The target is Stage II sporulation protein AA (anti-sigma F factor antagonist) from Streptomycetaceae.

Target sequence: MDLHEDGGLRIVRAEAELDWERSQAFAERIREAARADGARVVVDLSAAVFADSSTLHVLLEARRELADRGGRLVLAGPLGAGIRRLFDLTMTSGHFEFAADTAAARHALENGPPDHLAEREPRSPET

Starting nanobody, numbered sequentially along the chain: QVQLVESGGGSVQAGGSLRLSCAASGYTPDINLMAWFRQAPGKGDERVAVIVGDISISNYADSVKGRFTISQDNAKNTVYLQMNSLKPEDTALYYCASQDLSGLQFGPWNWGQGTQVTVSS

Structure prediction before any mutation:
Amino acid sequence: MDLHEDGGLRIVRAEAELDWERSQAFAERIREAARADGARVVVDLSAAVFADSSTLHVLLEARRELADRGGRLVLAGPLGAGIRRLFDLTMTSGHFEFAADTAAARHALENGPPDHLAEREPRSPET
Amino acid sequence: QVQLVESGGGSVQAGGSLRLSCAASGYTPDINLMAWFRQAPGKGDERVAVIVGDISISNYADSVKGRFTISQDNAKNTVYLQMNSLKPEDTALYYCASQDLSGLQFGPWNWGQGTQVTVSS
């Protein structure tokens, strides 16, 4: 169930289990949140227990589409171990901006453009 | 059981190129992550490239980014590593590995036997 937007910010909450079918529904919710130019989208992964490559595909497409439209995507934790391992195994952590929780994600999106997309600062240094 | 067989290793001068191949056989329908690792003398394993075939993404270690390219054939049974601008530091045993990303528990990697790459100064 999605959270309502706040000042042009949209929050999409992942379900606990992101299998193929749920990943497609999840993709549609993200796509709708990302429709406007300059959209700022938080994907809240805190409830997710596991996901597979289809979920990863959804997130990568969303990042690409948002970047193309001048928007931003932030993935909000805390991340479960299985979710972290998916990003580790695929070496995709560097493709995303992470926040500890949705409050931190909101702060990051409200405080300016994402200049760390040039890989100047590491994200959280530990698992 | 997936069986992985590497080929294409050899000796080359610095600045040269090699193309490694990794052929997968056996139980392949559920494999959607293929990777290349290398082990240099006296060093631990380094994952240098991955490809997630069902969504066609690839990623690289910083040490090889821009010089190495991972790719996969249309049948998803063979993975390649094109290695350009080779340096002596790239000397290592190169081996491929596979992982099934469709399950809840990501088990250990399924390893190939490896192919030696030697880059001379």

All structures and binding changes described here are computed predictions rather than experimental observations.

## Mutant 1: Asp54Asn and Leu104Phe

The binder's Asp54, in CDR2, hydrogen-bonds to target Ser53, while Leu104, in CDR3, rests on target Phe50. From the model, it would seem that Asp54Asn with Leu104Phe leaves affinity about where it was. Asn54 keeps the hydrogen bond, and Phe104 spreads across target residues Glu17 to Asp19 and Phe50 to Asp52. Much of that added surface is polar and may offer a phenyl ring little. The parent stays.

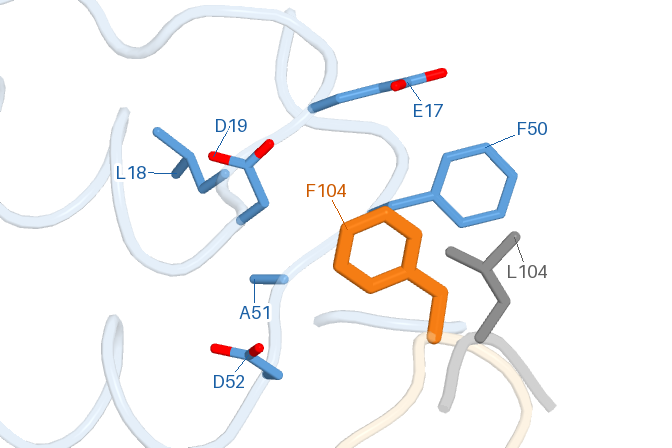
Leu104Phe beside Glu17, Asp19, Phe50 and Asp52, with the old side chain gray, the new one orange and target residues blue. Only one of the repeated predictions is pictured each time, with dashes for its possible hydrogen bonds; a bond that most other predictions lack is treated as absent in the text.

## Mutant 2: Leu101Tyr and Phe106Asn

These CDR3 residues share the target's helical Leu86 and Leu89, with Leu101 also reaching Ser53 and Phe106 reaching Arg85. If Leu101Tyr and Phe106Asn are made, predicted binding is far poorer. The mutant cannot be placed reliably on the target. Crowding by tyrosine or loss of hydrophobic cover with asparagine could be responsible, and neither is kept.

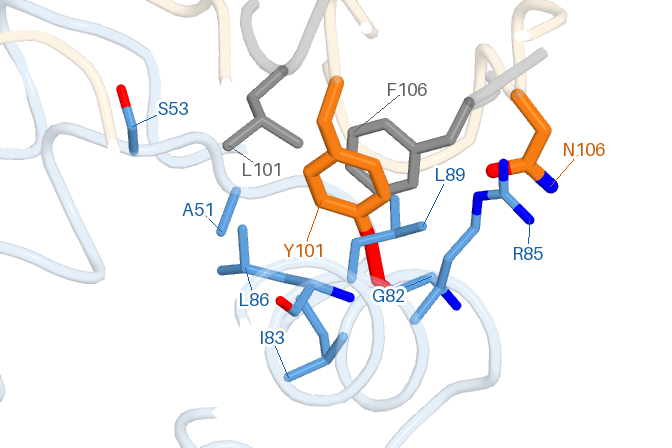
Leu101Tyr and Phe106Asn near target Ser53, Arg85, Leu86 and Leu89.

## Mutant 3: Asn32Gly and Ile57Pro

Asn32 in CDR1 hydrogen-bonds to target Ser53, and Ile57 in CDR2 lies against target Leu60. Asn32Gly with Ile57Pro seems to diminish predicted affinity sharply. Again no trustworthy binding arrangement emerges. Glycine has no side chain to bond with, and proline may distort the CDR2 backbone. Both are discarded.

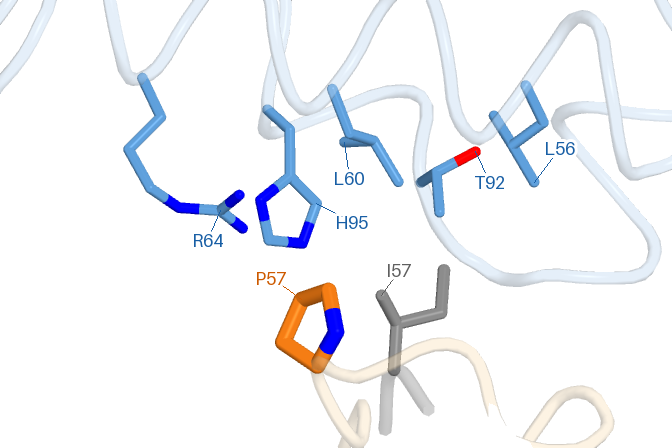
Ile57Pro, laid onto the parent's pose, near target Leu56, Leu60 and Thr92.

## Mutant 4: Ile55Val and Ile57Leu

In CDR2, Ile55 contacts Leu56 and His57 on a target helix, and Ile57 meets Leu60 further along. Ile55Val with Ile57Leu makes modelled binding weaker. Leu57 still reaches Leu60, but Val55, a carbon smaller, retains only His57. Losing Leu56 is the likelier cause, and the parent stands.

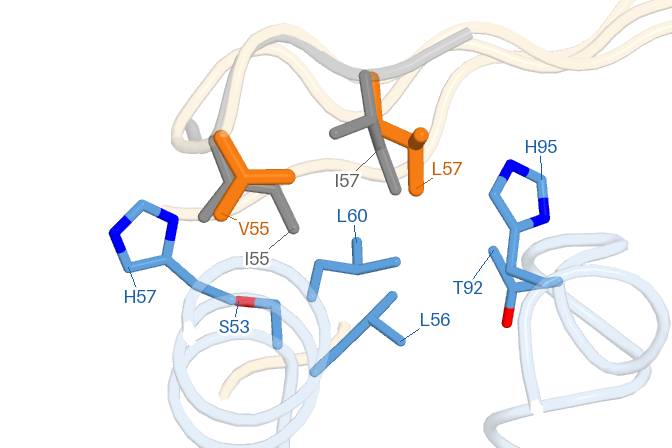
Ile55Val and Ile57Leu against target Leu56, His57 and Leu60.

## Mutant 5: Leu33Val and Phe106Glu

Leu33 in CDR1 sits on target Leu89, which Phe106 also covers along with Arg85 and Leu86. It would seem that Leu33Val with Phe106Glu leaves predicted affinity lower. Val33 scarcely reaches Leu89, and Glu106 only grazes Arg85 despite their opposite charges. The binder's Asp100 and Gly103 gain backbone hydrogen bonds to Arg85, but these apparently cannot repay the lost hydrophobic contact. The pair is dropped.

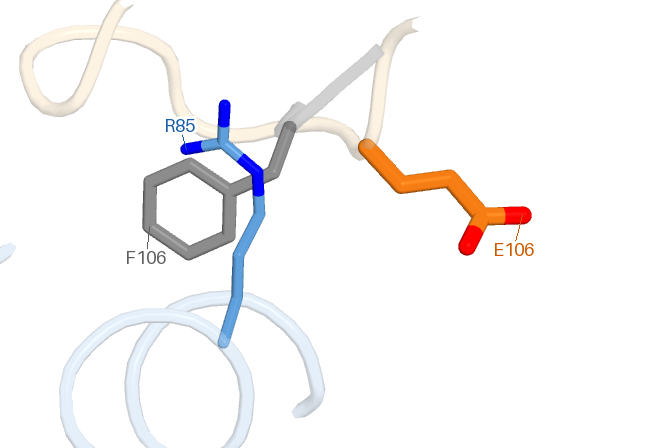
Phe106Glu beside target Arg85, with the parent laid onto the new pose.

## Mutant 6: Ile57Leu and Gly103Asn

Ile57 touches target Leu60, whereas Gly103 in CDR3 has no lasting contact. If Ile57Leu and Gly103Asn are made, binding is predicted to be better. Leu57 stays on Leu60 and Asn103 just brushes target Phe50, changes too small to explain the gain. The result does strengthen the suspicion that Val55 was the liability in mutant 4. This becomes the parent.

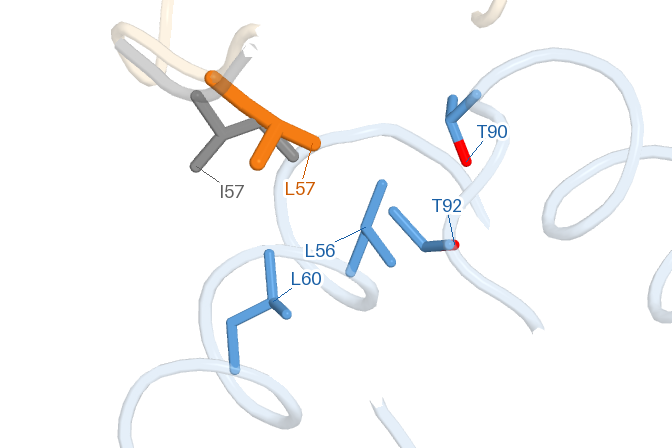
Ile57Leu among target Leu56, Leu60, Thr90 and Thr92.

## Mutant 7: Ser102Thr and Leu104Trp

Both CDR3 positions face the target's Phe50 loop, Ser102 touching that residue lightly and Leu104 more fully. Ser102Thr with Leu104Trp seems to leave computed affinity intact. Thr102 skims Phe50 and Asp52, Trp104 remains on Phe50, and binder Asn32 recovers a hydrogen bond to Ser53. As in mutant 1, a large ring at 104 brings no evident benefit. The parent is unchanged.

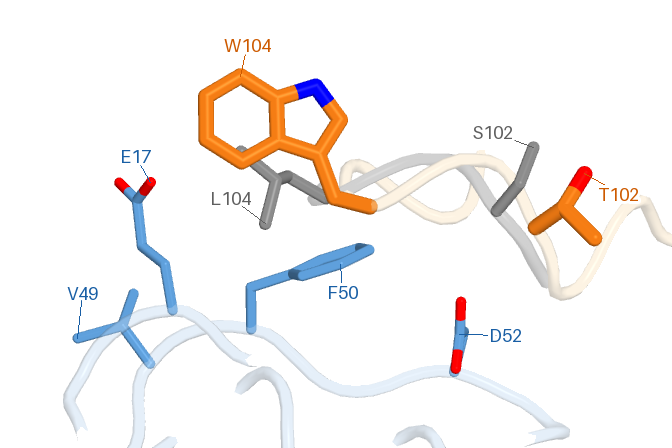
Ser102Thr and Leu104Trp near target Glu17, Phe50 and Asp52.

## Mutant 8: Ser102His and Phe106Leu

Ser102 lies at the fringe of target Phe50, and Phe106 now spans target Gly82, Arg85, Leu86 and Leu89. Ser102His with Phe106Leu makes predicted binding little different. His102 hydrogen-bonds to Asp52, while Leu106 keeps Arg85 and Leu89 and adds a backbone hydrogen bond to Arg85. The new bonds may offset the smaller footprint, and an aromatic ring at 106 looks dispensable. Neither mutation is carried forward.

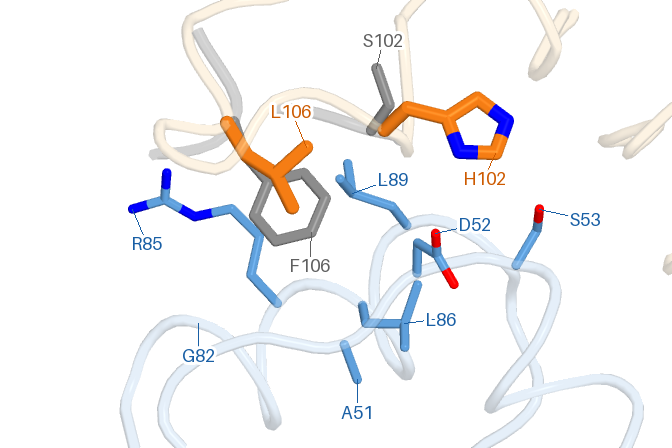
Ser102His and Phe106Leu with target Asp52, Arg85, Leu86 and Leu89.

## Mutant 9: Gln99Tyr and Leu104Pro

In CDR3, Gln99 leans on target Leu89 and Leu104 on target Phe50. It would seem that Gln99Tyr with Leu104Pro leaves modelled affinity higher. Tyr99 lies against both Leu89 and Arg85 and hydrogen-bonds to the arginine, while Pro104 keeps Phe50. The binder gives up Arg47's salt bridge to Asp88 and Phe106's contact with Leu89. Tyrosine's ring and hydroxyl plausibly suit this mixed surface, and proline may stiffen the loop, though their contributions cannot be separated. Both enter the parent.

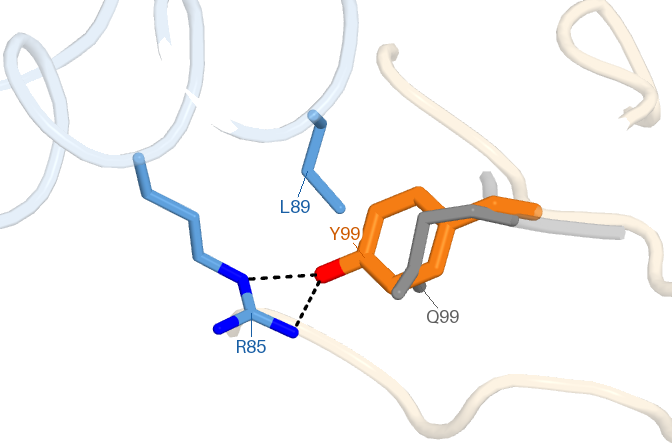
Gln99Tyr against target Arg85 and Leu89.

## Mutant 10: Ser102Arg and Gln105Trp

Ser102 makes glancing contact with target Phe50 and Asp52, and its CDR3 neighbour Gln105 has no stable partner. If Ser102Arg and Gln105Trp are made, binding is expected to be poorer. Arg102 forms no salt bridge with Asp52, Trp105 finds nothing to hold, and binder Leu33 loses contact with target Thr90. The added bulk may disturb the loop without engaging the target. The parent is retained.

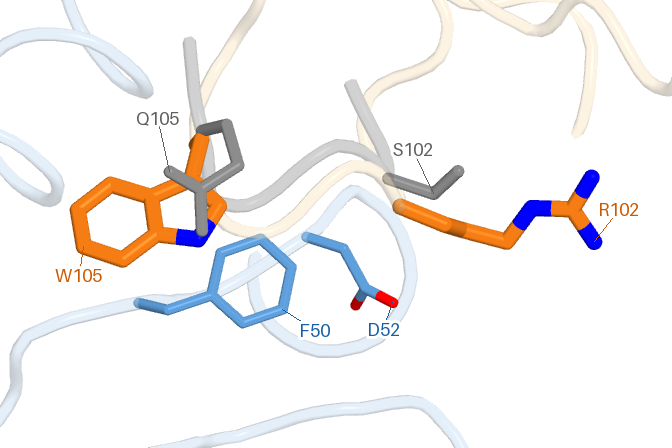
Ser102Arg and Gln105Trp, with target Phe50 and Asp52.

## Mutant 11: Asn32Asp, Asp54Ser and Phe106Pro

In this parent, target Ser53 hydrogen-bonds to Asp54 and only just meets Asn32, while Phe106 rests on target Gly82 and Arg85. The combination of Asn32Asp, Asp54Ser and Phe106Pro seems to enhance predicted affinity. Asp32 takes over the Ser53 bond as Ser54 recedes, Pro106 stays on Arg85, and binder Leu57 gains Thr92. The binder's Val52 loses Thr90, and Tyr99 loses its bond to Arg85. A better-placed carboxylate or a more rigid CDR3 could outweigh those losses. All three mutations are adopted.

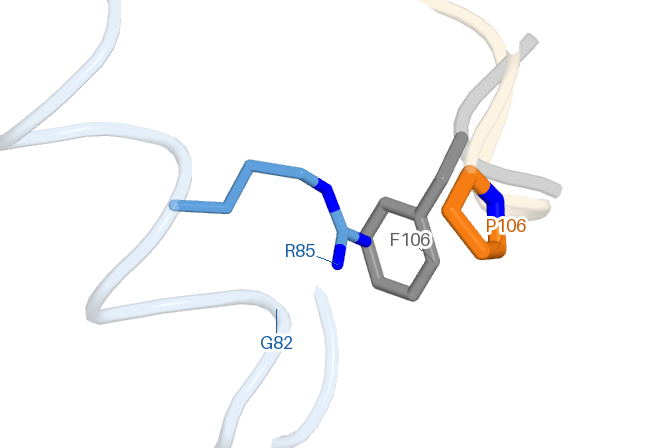
Phe106Pro next to target Gly82 and Arg85.

## Mutant 12: Thr28Ile, Ser102Arg and Gln105Trp

Neither Thr28 in CDR1 nor Gln105 steadily touches the target, and Ser102 still skirts its Phe50 and Asp52. Adding Thr28Ile to Ser102Arg and Gln105Trp makes computed binding weaker than the parent's. Ile28 and Trp105 remain unengaged, and Arg102 gets no more purchase than serine. The contacts do not explain the decline, and none of the three is kept.

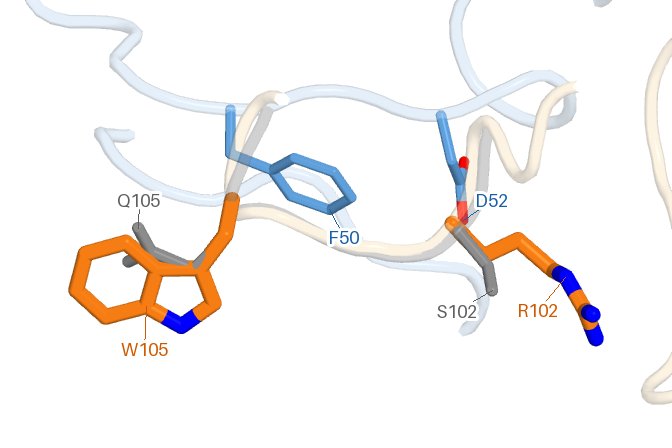
Ser102Arg and Gln105Trp in the triple mutant, with target Phe50 and Asp52.

## Mutant 13: Tyr99Val, Asn103Met and Pro104Tyr

Tyr99 covers target Leu89, while Pro104 contacts target Phe50 and Asn103 brushes it. It would seem that Tyr99Val, Asn103Met and Pro104Tyr together leave predicted affinity lower. The replacements retain those partners, Tyr104 adds a hydrogen bond to Glu17, and binder Pro106 gains Leu89 and a backbone bond to Arg85. However, Asp32 loses its bond to Ser53. That loss, a smaller residue at 99 or a looser loop might outweigh the additions. The parent remains.

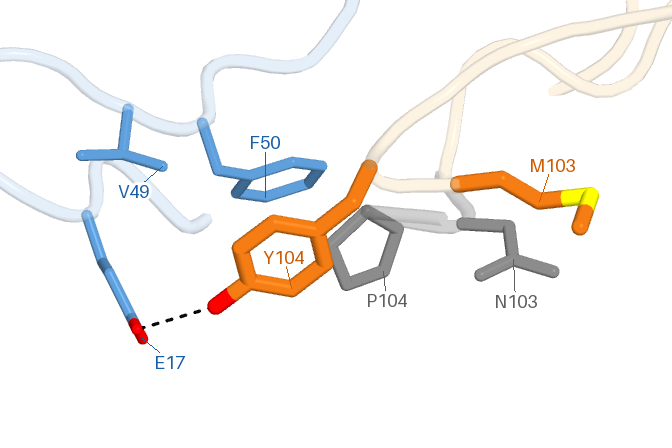
Asn103Met and Pro104Tyr near target Glu17, Val49 and Phe50.

## Mutant 14: Asp32Glu, Leu33Arg and Tyr99Leu

Asp32 hydrogen-bonds to target Ser53, and Leu33 and Tyr99 both bear on target Leu89. If Asp32Glu, Leu33Arg and Tyr99Leu are made, modelled binding is much poorer. No dependable complex is obtained, so the reason is conjecture. Forcing arginine's charge against Leu89 is an obvious suspect, although the longer acid at 32 and the missing ring at 99 may contribute. The mutant is set aside.

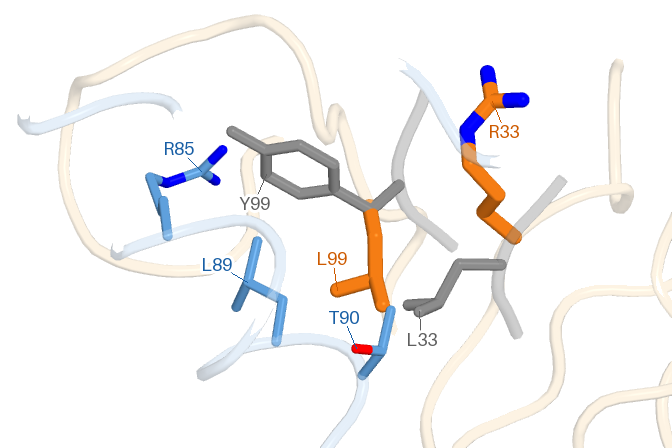
Leu33Arg and Tyr99Leu by target Arg85, Leu89 and Thr90.

## Mutant 15: Ser102Arg and Gln105Trp

The pair from mutant 10 now goes into the current parent, where Ser102 grazes target Phe50 and Asp52 and Gln105 is free. Ser102Arg with Gln105Trp seems to diminish predicted affinity. Contacts are essentially unchanged and offer no explanation, but the repeat suggests that mutant 12 did not need Thr28Ile to decline. The parent holds.

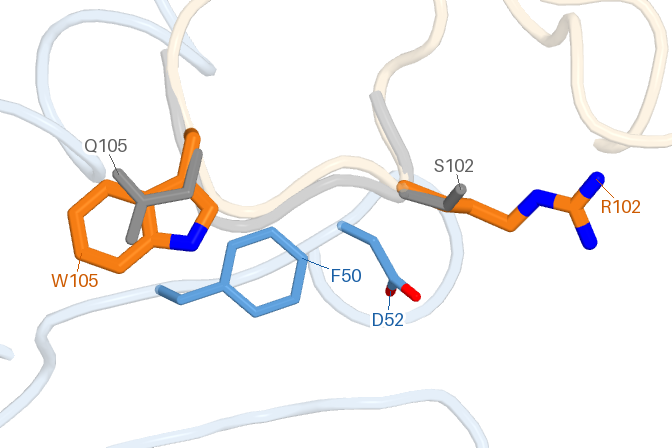
Ser102Arg and Gln105Trp in this background, with target Phe50 and Asp52.

## Mutant 16: Leu33His and Ile55Thr

Leu33 presses on target Leu89, and Ile55 spans target Ser53, Leu56 and His57. Leu33His with Ile55Thr makes predicted binding far weaker. His33 hydrogen-bonds to the Leu89 backbone, and Thr55, like valine earlier, keeps only His57. Binder Val52 regains Thr90, but Arg47 no longer lies against Leu89. Polar side chains probably leave both target leucines poorly covered. Neither mutation is taken forward.

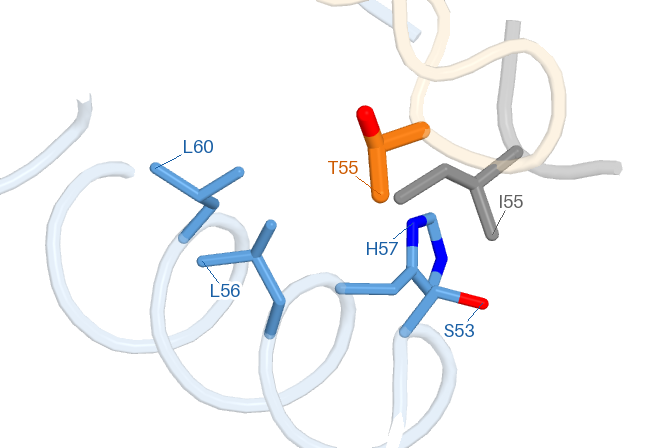
Ile55Thr against target Ser53, Leu56, His57 and Leu60.

## The resulting design

The best design is mutant 11, carrying Asn32Asp, Asp54Ser, Ile57Leu, Gln99Tyr, Gly103Asn, Leu104Pro and Phe106Pro. It is predicted to bind far better than the starting nanobody, with a confidently modelled interface.

Final sequence: QVQLVESGGGSVQAGGSLRLSCAASGYTPDIDLMAWFRQAPGKGDERVAVIVGSISLSNYADSVKGRFTISQDNAKNTVYLQMNSLKPEDTALYYCASYDLSNPQPGPWNWGQGTQVTVSS

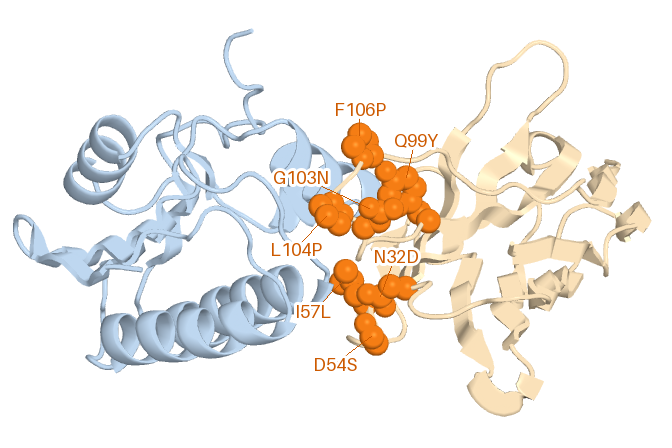
The final complex, with the target pale blue, the binder pale orange and the mutated side chains as orange spheres.

## What the target wants

The predictions favor hydrophobic cover around target Leu89, supplied by the binder's Leu33, Tyr99, Leu101 and Trp109. On the helix carrying target Leu56, His57 and Leu60, they favor full-sized aliphatic side chains, Ile55 and Leu57. Never mutated, framework Arg47 and CDR2 Asn59 hydrogen-bond to the target backbone from Asp88 to Thr90, with Asn59 also bonding to His95 and Val50 covering Thr90 and Met91.

The preferred designs also offer target Ser53 a short polar partner, finally Asp32, and set compact prolines at 104 and 106 against target Phe50 and Arg85. Since the mutations came in groups, these individual preferences are inferences.

The predictions disfavor shrinking binder residues 33 and 55 or making them polar, replacing Tyr99 with an aliphatic residue, and pairing Arg102 with Trp105. Large rings at 104 show no advantage, and new hydrogen bonds do not appear to compensate for uncovering the target's leucines.